Substitutions in a nanobody against PTS glucose transporter subunit IIA

On PTS glucose transporter subunit IIA from Citroniella saccharovorans, this nanobody covers several strands and their neighbouring loops and helical residues, a surface mixing leucine, valine and methionine with polar and acidic side chains. All structures here are modelled, so read every effect on binding as a prediction rather than a measurement.

Target sequence: MFSPAEGEIIALDQVEDELFSKKMLGDGFAVIPSDGNFYAPCSGTITLFHKANHAFGITTEDGLEVLVHVGLDTVELGGEGFTPILSEGQKVQAGDLILKTNLKLLEDRGLKTVTPVTIVNFQDYSISDINYKADFKTPVLQYEKIG

Starting nanobody: QVQLVESGGGPVEAGGSLRLSCAASGRNLRALNVAWFRQAPGKEREFLSVLRLAIGSESIADSVKGRFTMSRDPAKITVYLQMNGLKPEDTAVYYCAAGLPKSIFRIRPESQYDDWGQGTQVTVSS

The two are predicted to dock like this:
């Protein structure tokens, strides 16, 4: 599983929102994006695309469910600053462009851009340690289905 | 866990409207998926809708789409089911259910919800 954006990989428990830091929406990592392009972190189907365009979910062929939530409290923008490139129901490969985000708009509105990337059904998988030194083209984590 | 109390049921004439309320109390309320189910006499319990509180996302069953909508009180963890254009076949006990997310898209099975309310009766007369 790759980072959905160029930027700094940080631990999920460092995210300043308990929804993510306490794994209420799954286990994984976060990225502090350096630009506004957001890509598929894995191959699968876009099974969720929020109406406000700030969050999307991908389900892999083997059933892994990945949520990408761009920024914190960004539902408040009501879609402003988010340009979807793909749609719910579309098949994707890792690295496909899904969403463009105006990071400056988020920052000007006082919103954090840190982007949690979580496996919602993480209890069904063995998840590797996070590679905090991963570049955009290096896997951040690996997983294996339990049982 | 989470305690759920439904209210707002009762008798209503066909074509009428009701608003059901589900008041949630307990822990981790911001993260909950909150769903409505119903059970008509002699039938299996049926999924109607879910609101994913953490991300503000709603899904509604096709059978009631266009007539039923969900909303929430921004000040409290209270979730509403607005029911319009009611028909005699909508007569059922309506249940509120909640759980922490276990899946992004598999939200219809009852096993996705750990805590259930006692139910509220809706009776639609012709």
């Amino acid at each position: 599983m790759f980072s959905p954006a160029e930027g700094e990989i940080i631990a999920l428990d460092q995210v300043e929102d308990e929804l993510f830091s306490k794994k209420m929406l799954g286990d994984g990592f976060a990225v502090i994006p350096s630009d506004g392009n957001f890509y598929a972190p894995c191959s699968g189907t876009i099974t969720l695309f929020h109406k406000a365009n700030h969050a999307f979910g991908i389900t892999t062929e083997d059933g892994l469910e990945v949520l990408v939530h761009v920024g914190l409290d960004t539902v408040e923008l009501g879609g402003e600053g988010f340009t979807p490139i793909l749609s719910e129901g579309q098949k994707v490969q890792a690295g496909d462009l899904i969403l463009k985000t105006n990071l400056k708009l988020l920052e000007d509105r006082g919103l954090k851009t840190v982007t949690p990337v979580t496996i919602v059904n993480f209890q069904d998988y063995s998840i590797s340690d996070i590679n905090y030194k991963a570049d955009f083209k290096t896997p951040v984590l690996q997983y294996e289905k339990i049982g | 866990q989470v305690q759920l109390v439904e209210s707002g049921g009762g008798p209503v004439e066909a074509g009428g409207s009701l608003r059901l309320s589900c008041a949630a109390s307990g822990r981790n309320l911001r993260a909950l998926n909150v769903a409505w189910f119903r059970q008509a006499p002699g039938k299996e319990r049926e999924f109607l809708s879910v609101l994913r509180l953490a991300i503000g996302s709603e899904s509604i069953a096709d059978s009631v789409k266009g007539r039923f909508t969900m909303s929430r009180d921004p000040a409290k963890i209270t979730v509403y089911l607005q029911m319009n254009g009611l028909k005699p076949e909508d007569t059922a006990v309506y249940y509120c259910a909640a759980g922490l997310p276990k899946s992004i898209f598999r939200i219809r099975p009852e096993s996705q919800y750990d805590d259930w309310g006692q139910g509220t009766q809706v009776t639609v007369s012709s």

Numbering is sequential along each chain, with no antibody scheme. The binder's CDR1 meets target D17, L19 and M24, its CDR2 meets target L19, L25 and H50, and its CDR3 lies around target E65. Substitutions are always in the binder, and each round is compared with the parent, the best design so far.

1. With S57D, the binder is predicted to hold the target about as well as before, so the parent stays. Serine and aspartate at this CDR2 position both only graze target L48 and H50, which probably leaves the new charge little to do.

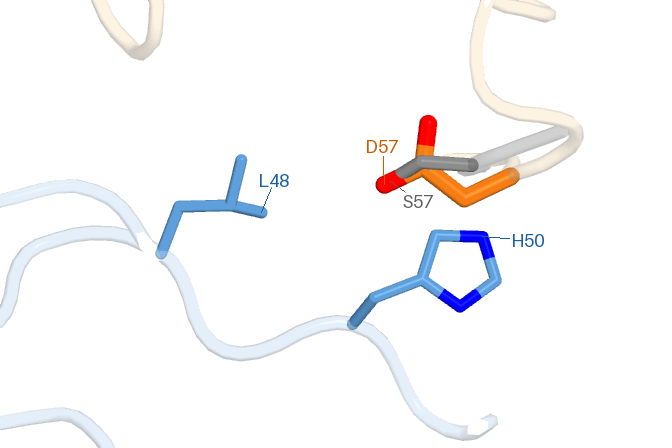
S57D beside target L48 and H50, with the old side chain gray, the new one orange and target residues blue. In every panel, a dashed line is a polar contact in that particular model; the text follows the consensus of the predictions, so the two can differ.

2. Consider S103T, I104L and F105R, all in CDR3. Predicted affinity is lower, and the set is dropped. Threonine keeps the serine's hydrogen bond to target E65. Leucine keeps the backbone bond to E65 but loses packing against target L48 and L67, while arginine gives up target T47 and gains a salt bridge to E65. Lost packing may outweigh the new charge pair, though no single substitution can be blamed.

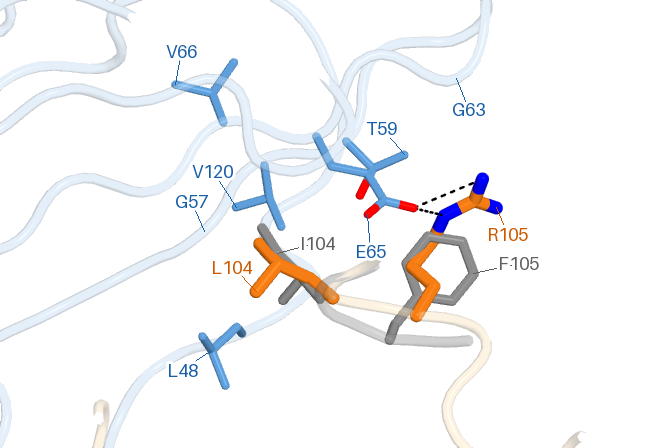
I104L and F105R near target L48, T59, E65 and V120.

3. When introduced together, A54I, I55V and S103Q severely impair predicted binding and are discarded. In the parent, A54 rests against target L19 and L25, I55 against target H50, and S103 hydrogen-bonds to target E65. The variant has no reliable placement, so crowding by the larger residues at 54 and 103 is only a guess.

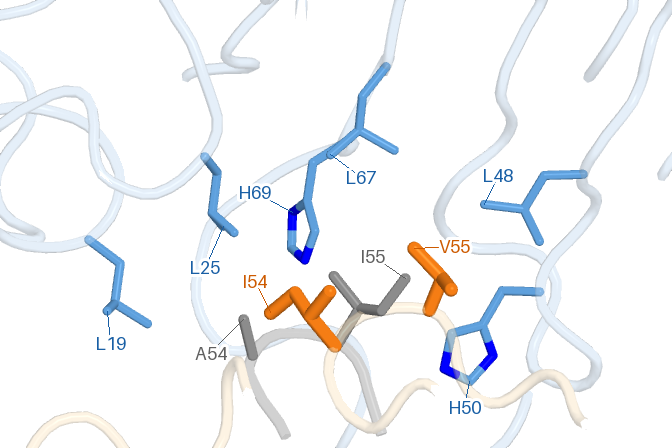
A54I and I55V near target L19, L25, L48 and H50.

4. With I104R, the binder is expected to bind far less avidly, so isoleucine stays. It nestles among target L48, L67 and V120, with its backbone bonded to target E65. Arginine yields no dependable complex, plausibly because burying a long, charged side chain among nonpolar ones is costly, even with a glutamate nearby.

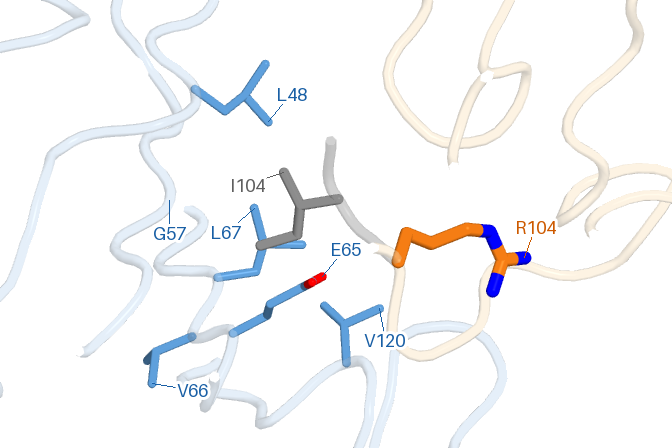
I104R laid onto the parent's pose, among target L48, E65, L67 and V120.

5. Consider F105Y. Modelled affinity is essentially unchanged, and the parent is kept. Both rings lie against target T47, T59 and E65, so the extra hydroxyl seems tolerated without adding anything useful.

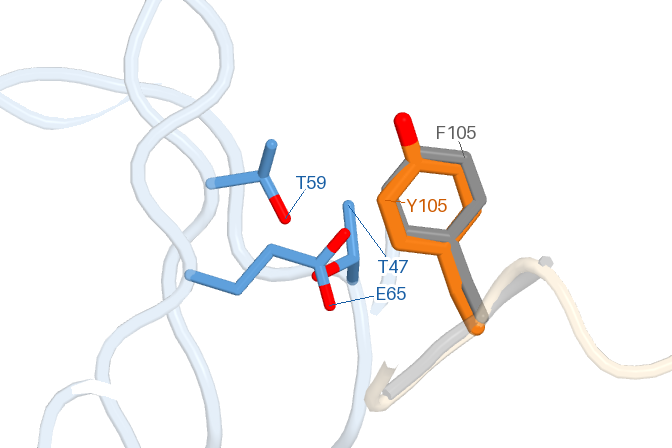
F105Y beside target T47, T59 and E65.

6. Introducing R30Y, S103N and I104M greatly weakens predicted binding, and none is retained. The parent's R30, in CDR1, forms a salt bridge with target D17 and leans on target L19. Tyrosine cannot supply that charge, and both CDR3 residues that hydrogen-bond to target E65 change too. Without a trustworthy structure, the causes cannot be separated.

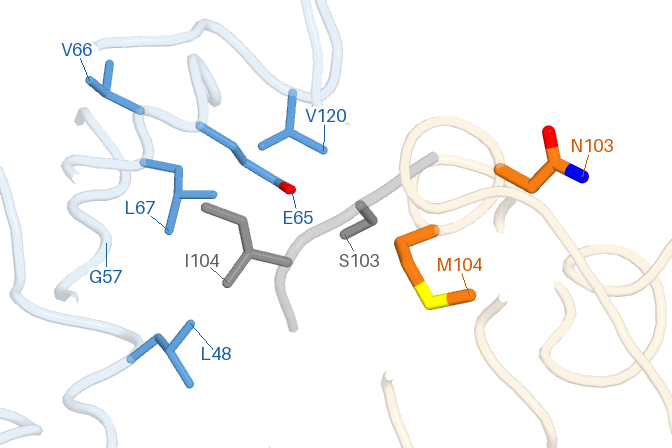
S103N and I104M laid onto the parent's pose, near target L48, E65, L67 and V120.

7. With N28V, A31I and I104M, predicted binding is much weaker, and the parent stands. Binder N28 and A31 both touch target M24, while I104 occupies the nonpolar patch. Greasier neighbours might seem to suit a methionine, but no convincing arrangement emerges. Bulk in CDR1 or the flexible side chain at 104 could be responsible.

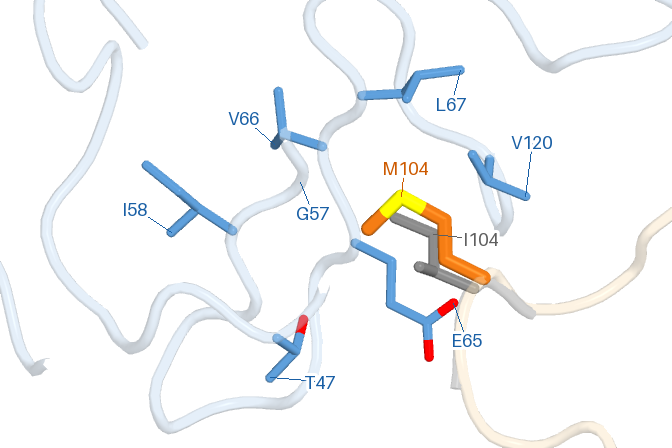
I104M near target T47, E65, L67 and V120.

8. Consider R30Y, I55T and P101I. Computed affinity falls sharply, and the set is rejected. It removes the charge that pairs with target D17, shrinks the side chain against target H50, and replaces a CDR3 proline that skims target M24, L25 and V120. The new contacts are uncertain, but proline restricts the backbone, so loop shape may also suffer.

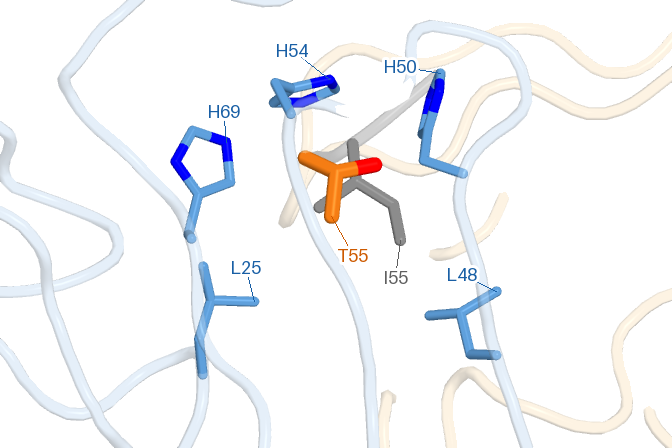
I55T near target L25, L48, H50 and H54.

9. When made in the parent, I55L, P101L and S103N badly impair modelled binding and are abandoned. They alter the residues bonded to target H50 and E65 and again remove the proline. Even leucine for isoleucine moves a branch point, but with no credible complex, the contacts cannot explain the loss.

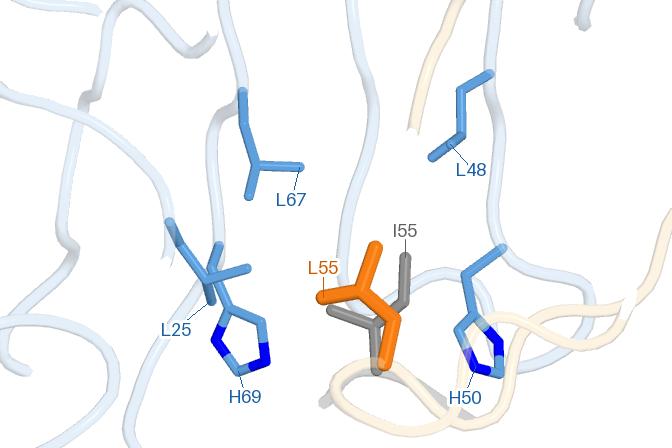
I55L near target L25, L48, H50 and L67.

10. With A54I, S103L and F105L, the binder is predicted to grip far less tightly, so nothing carries forward. Leucine at 103 lacks the hydroxyl that suits target E65, position 54 grows beside target L19 and L25, and 105 loses the ring lying on target T47 and T59. The variant cannot be placed reliably, and any of these could contribute.

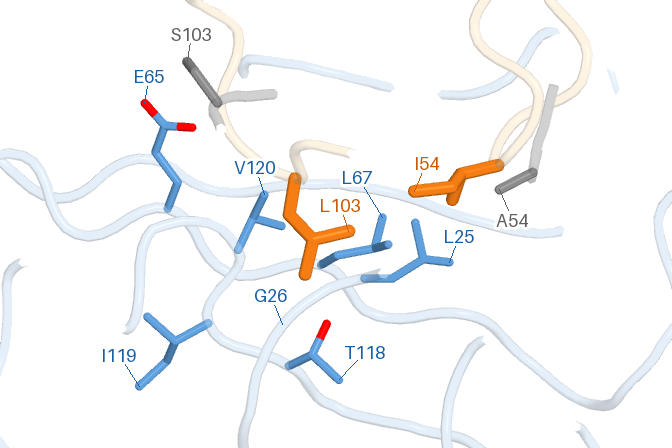
A54I and S103L laid onto the parent's pose, near target L25, E65, L67 and V120.

11. Consider A54V, S57R and S103G. Expected affinity is greatly lowered, and the parent remains. Valine adds bulk where alanine meets target L19 and L25, arginine brings charge near target H50, and glycine removes the side chain beside target E65. No clear binding mode results. Every enlargement at 54 so far has accompanied a change at 103, so their effects are confounded.

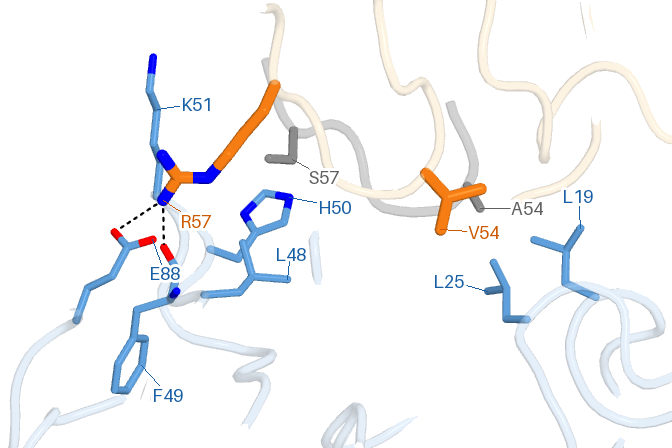
A54V and S57R near target L19, L25, H50 and K51.

12. Introduced alone, A54G improves predicted binding and gives the new parent. Alanine presses on target L19 and L25, whereas glycine hardly reaches them, so added contact at this position is not the explanation. Losing the methyl group may relieve a tight fit or let CDR2 adopt a more comfortable backbone conformation.

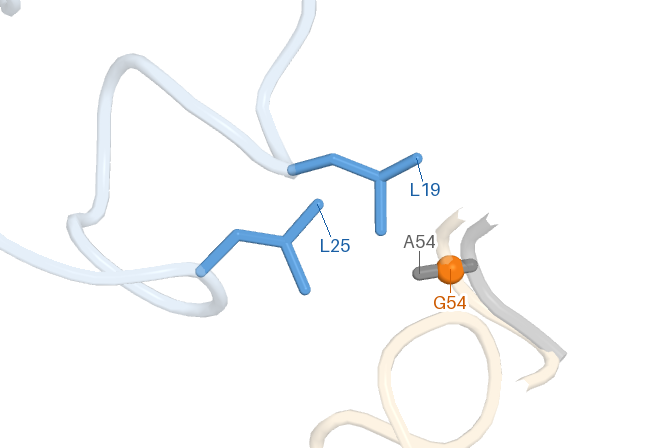
A54G beside target L19 and L25.

13. With S57D, I104L and F105L, the binder is expected to bind more avidly, and all three carry forward. D57 remains peripheral. L104 keeps target L48, L67 and V120 and the backbone bond to E65, but no longer packs against E65 or V66. L105 holds target T47 and T59 while releasing E65, and binder I55 loses its packing against target H50. These losses do not explain the gain, though the CDR3 pair may fit more easily. L104 makes different contacts than in round 2, suggesting that its fit depends on the surrounding sequence.

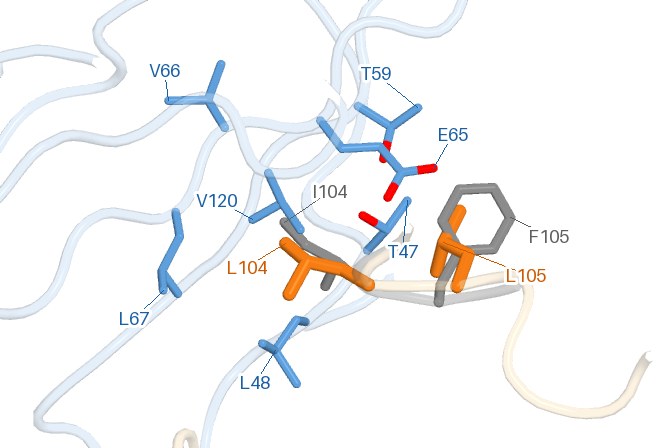
I104L and F105L near target T47, L48, T59, L67 and V120.

14. Consider N28W, P101H and L105D. Predicted affinity drops far below the parent's, and the set is discarded. Tryptophan adds a large ring where asparagine meets target M24, histidine replaces the lightly contacting proline, and aspartate puts charge where leucine covers target T47 and T59. Each is a plausible liability, but the modelled complex is too uncertain to say which matters.

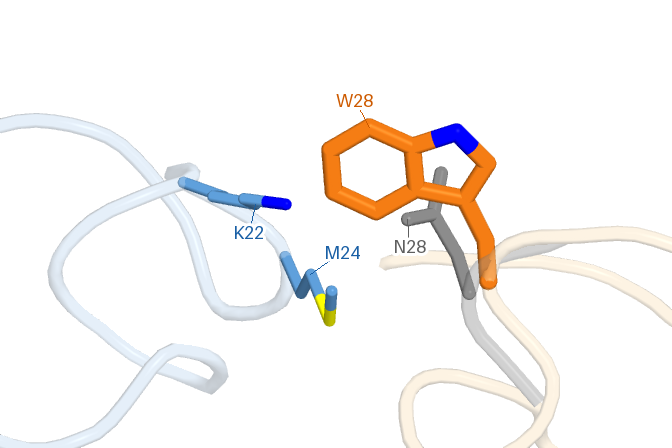
N28W laid onto the parent's pose, beside target K22 and M24.

15. When introduced together, A31G, G99A and L105V improve computed binding, and this becomes the parent. G31 only brushes target L19, M24 and L25, where alanine sat against M24, and binder L100 now packs on that methionine. Position 99 makes no consistent target contact before or after, and V105 keeps target T47 but loses T59. Trimming CDR1 may let CDR3 settle against M24, although no substitution is isolated.

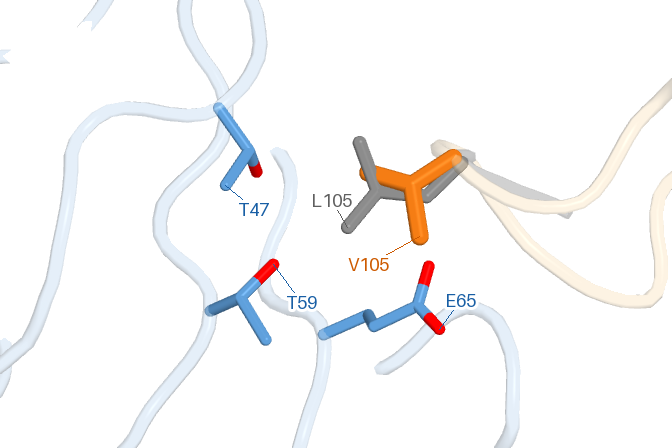
L105V near target T47, T59 and E65.

16. With G54R, P101A and L104H, the binder is predicted to bind far more weakly, and the parent is kept. Arginine replaces the tiny glycine beside target L19 and L25, alanine replaces a proline that now rests on L25, and histidine brings polarity where leucine meets target L48, L67 and V120. Crowding and lost nonpolar packing are reasonable suspects, but no reliable structure confirms them.

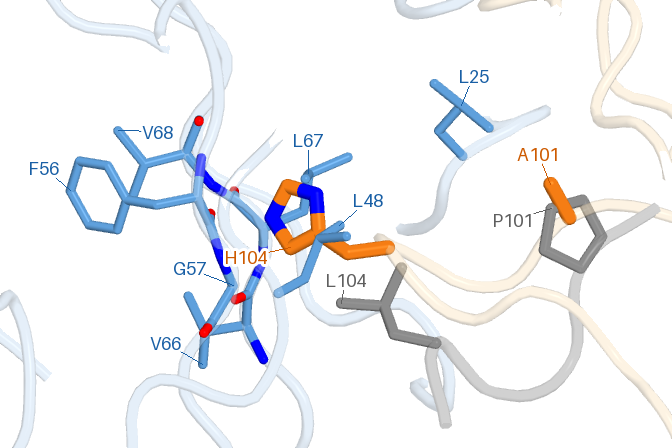
P101A and L104H laid onto the parent's pose, near target L25, L48 and L67.

The best design comes from round 15. It carries A31G, A54G, S57D, G99A, I104L and F105V relative to the start, and is predicted to bind far better, with a confidently modelled interface.

Final nanobody: QVQLVESGGGPVEAGGSLRLSCAASGRNLRGLNVAWFRQAPGKEREFLSVLRLGIGDESIADSVKGRFTMSRDPAKITVYLQMNGLKPEDTAVYYCAAALPKSLVRIRPESQYDDWGQGTQVTVSS

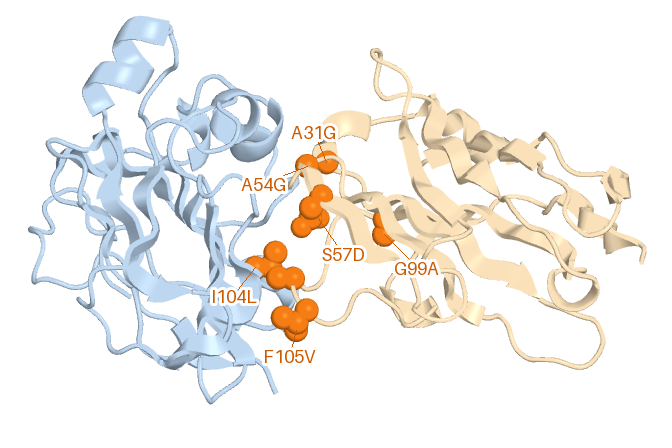
The whole final complex, with the target pale blue, the binder pale orange and side chains that differ from the start as orange spheres.

The predictions favor a branched aliphatic residue at binder 104, seated among target L48, L67 and V120 with its backbone bonded to target E65. Beside it, S103 supplies another hydrogen bond to E65, and 105 covers target T47 with an uncharged side chain that need not be aromatic. Glycine is favored at binder 54, the only gain isolated to one substitution, and possibly at 31.

The favored design also keeps binder R30 paired with target D17, the I55 and G56 backbones bonded to target H50, N28 and L100 against target M24, and P101 against target L25. None of these is tested alone, so retaining them is a cautious default.

The clearest thing to avoid is arginine at binder 104. Combined substitutions also argue, less directly, against bulk at 31 or 54, charge at 105, methionine or histidine at 104, and replacing R30, I55, P101 or S103.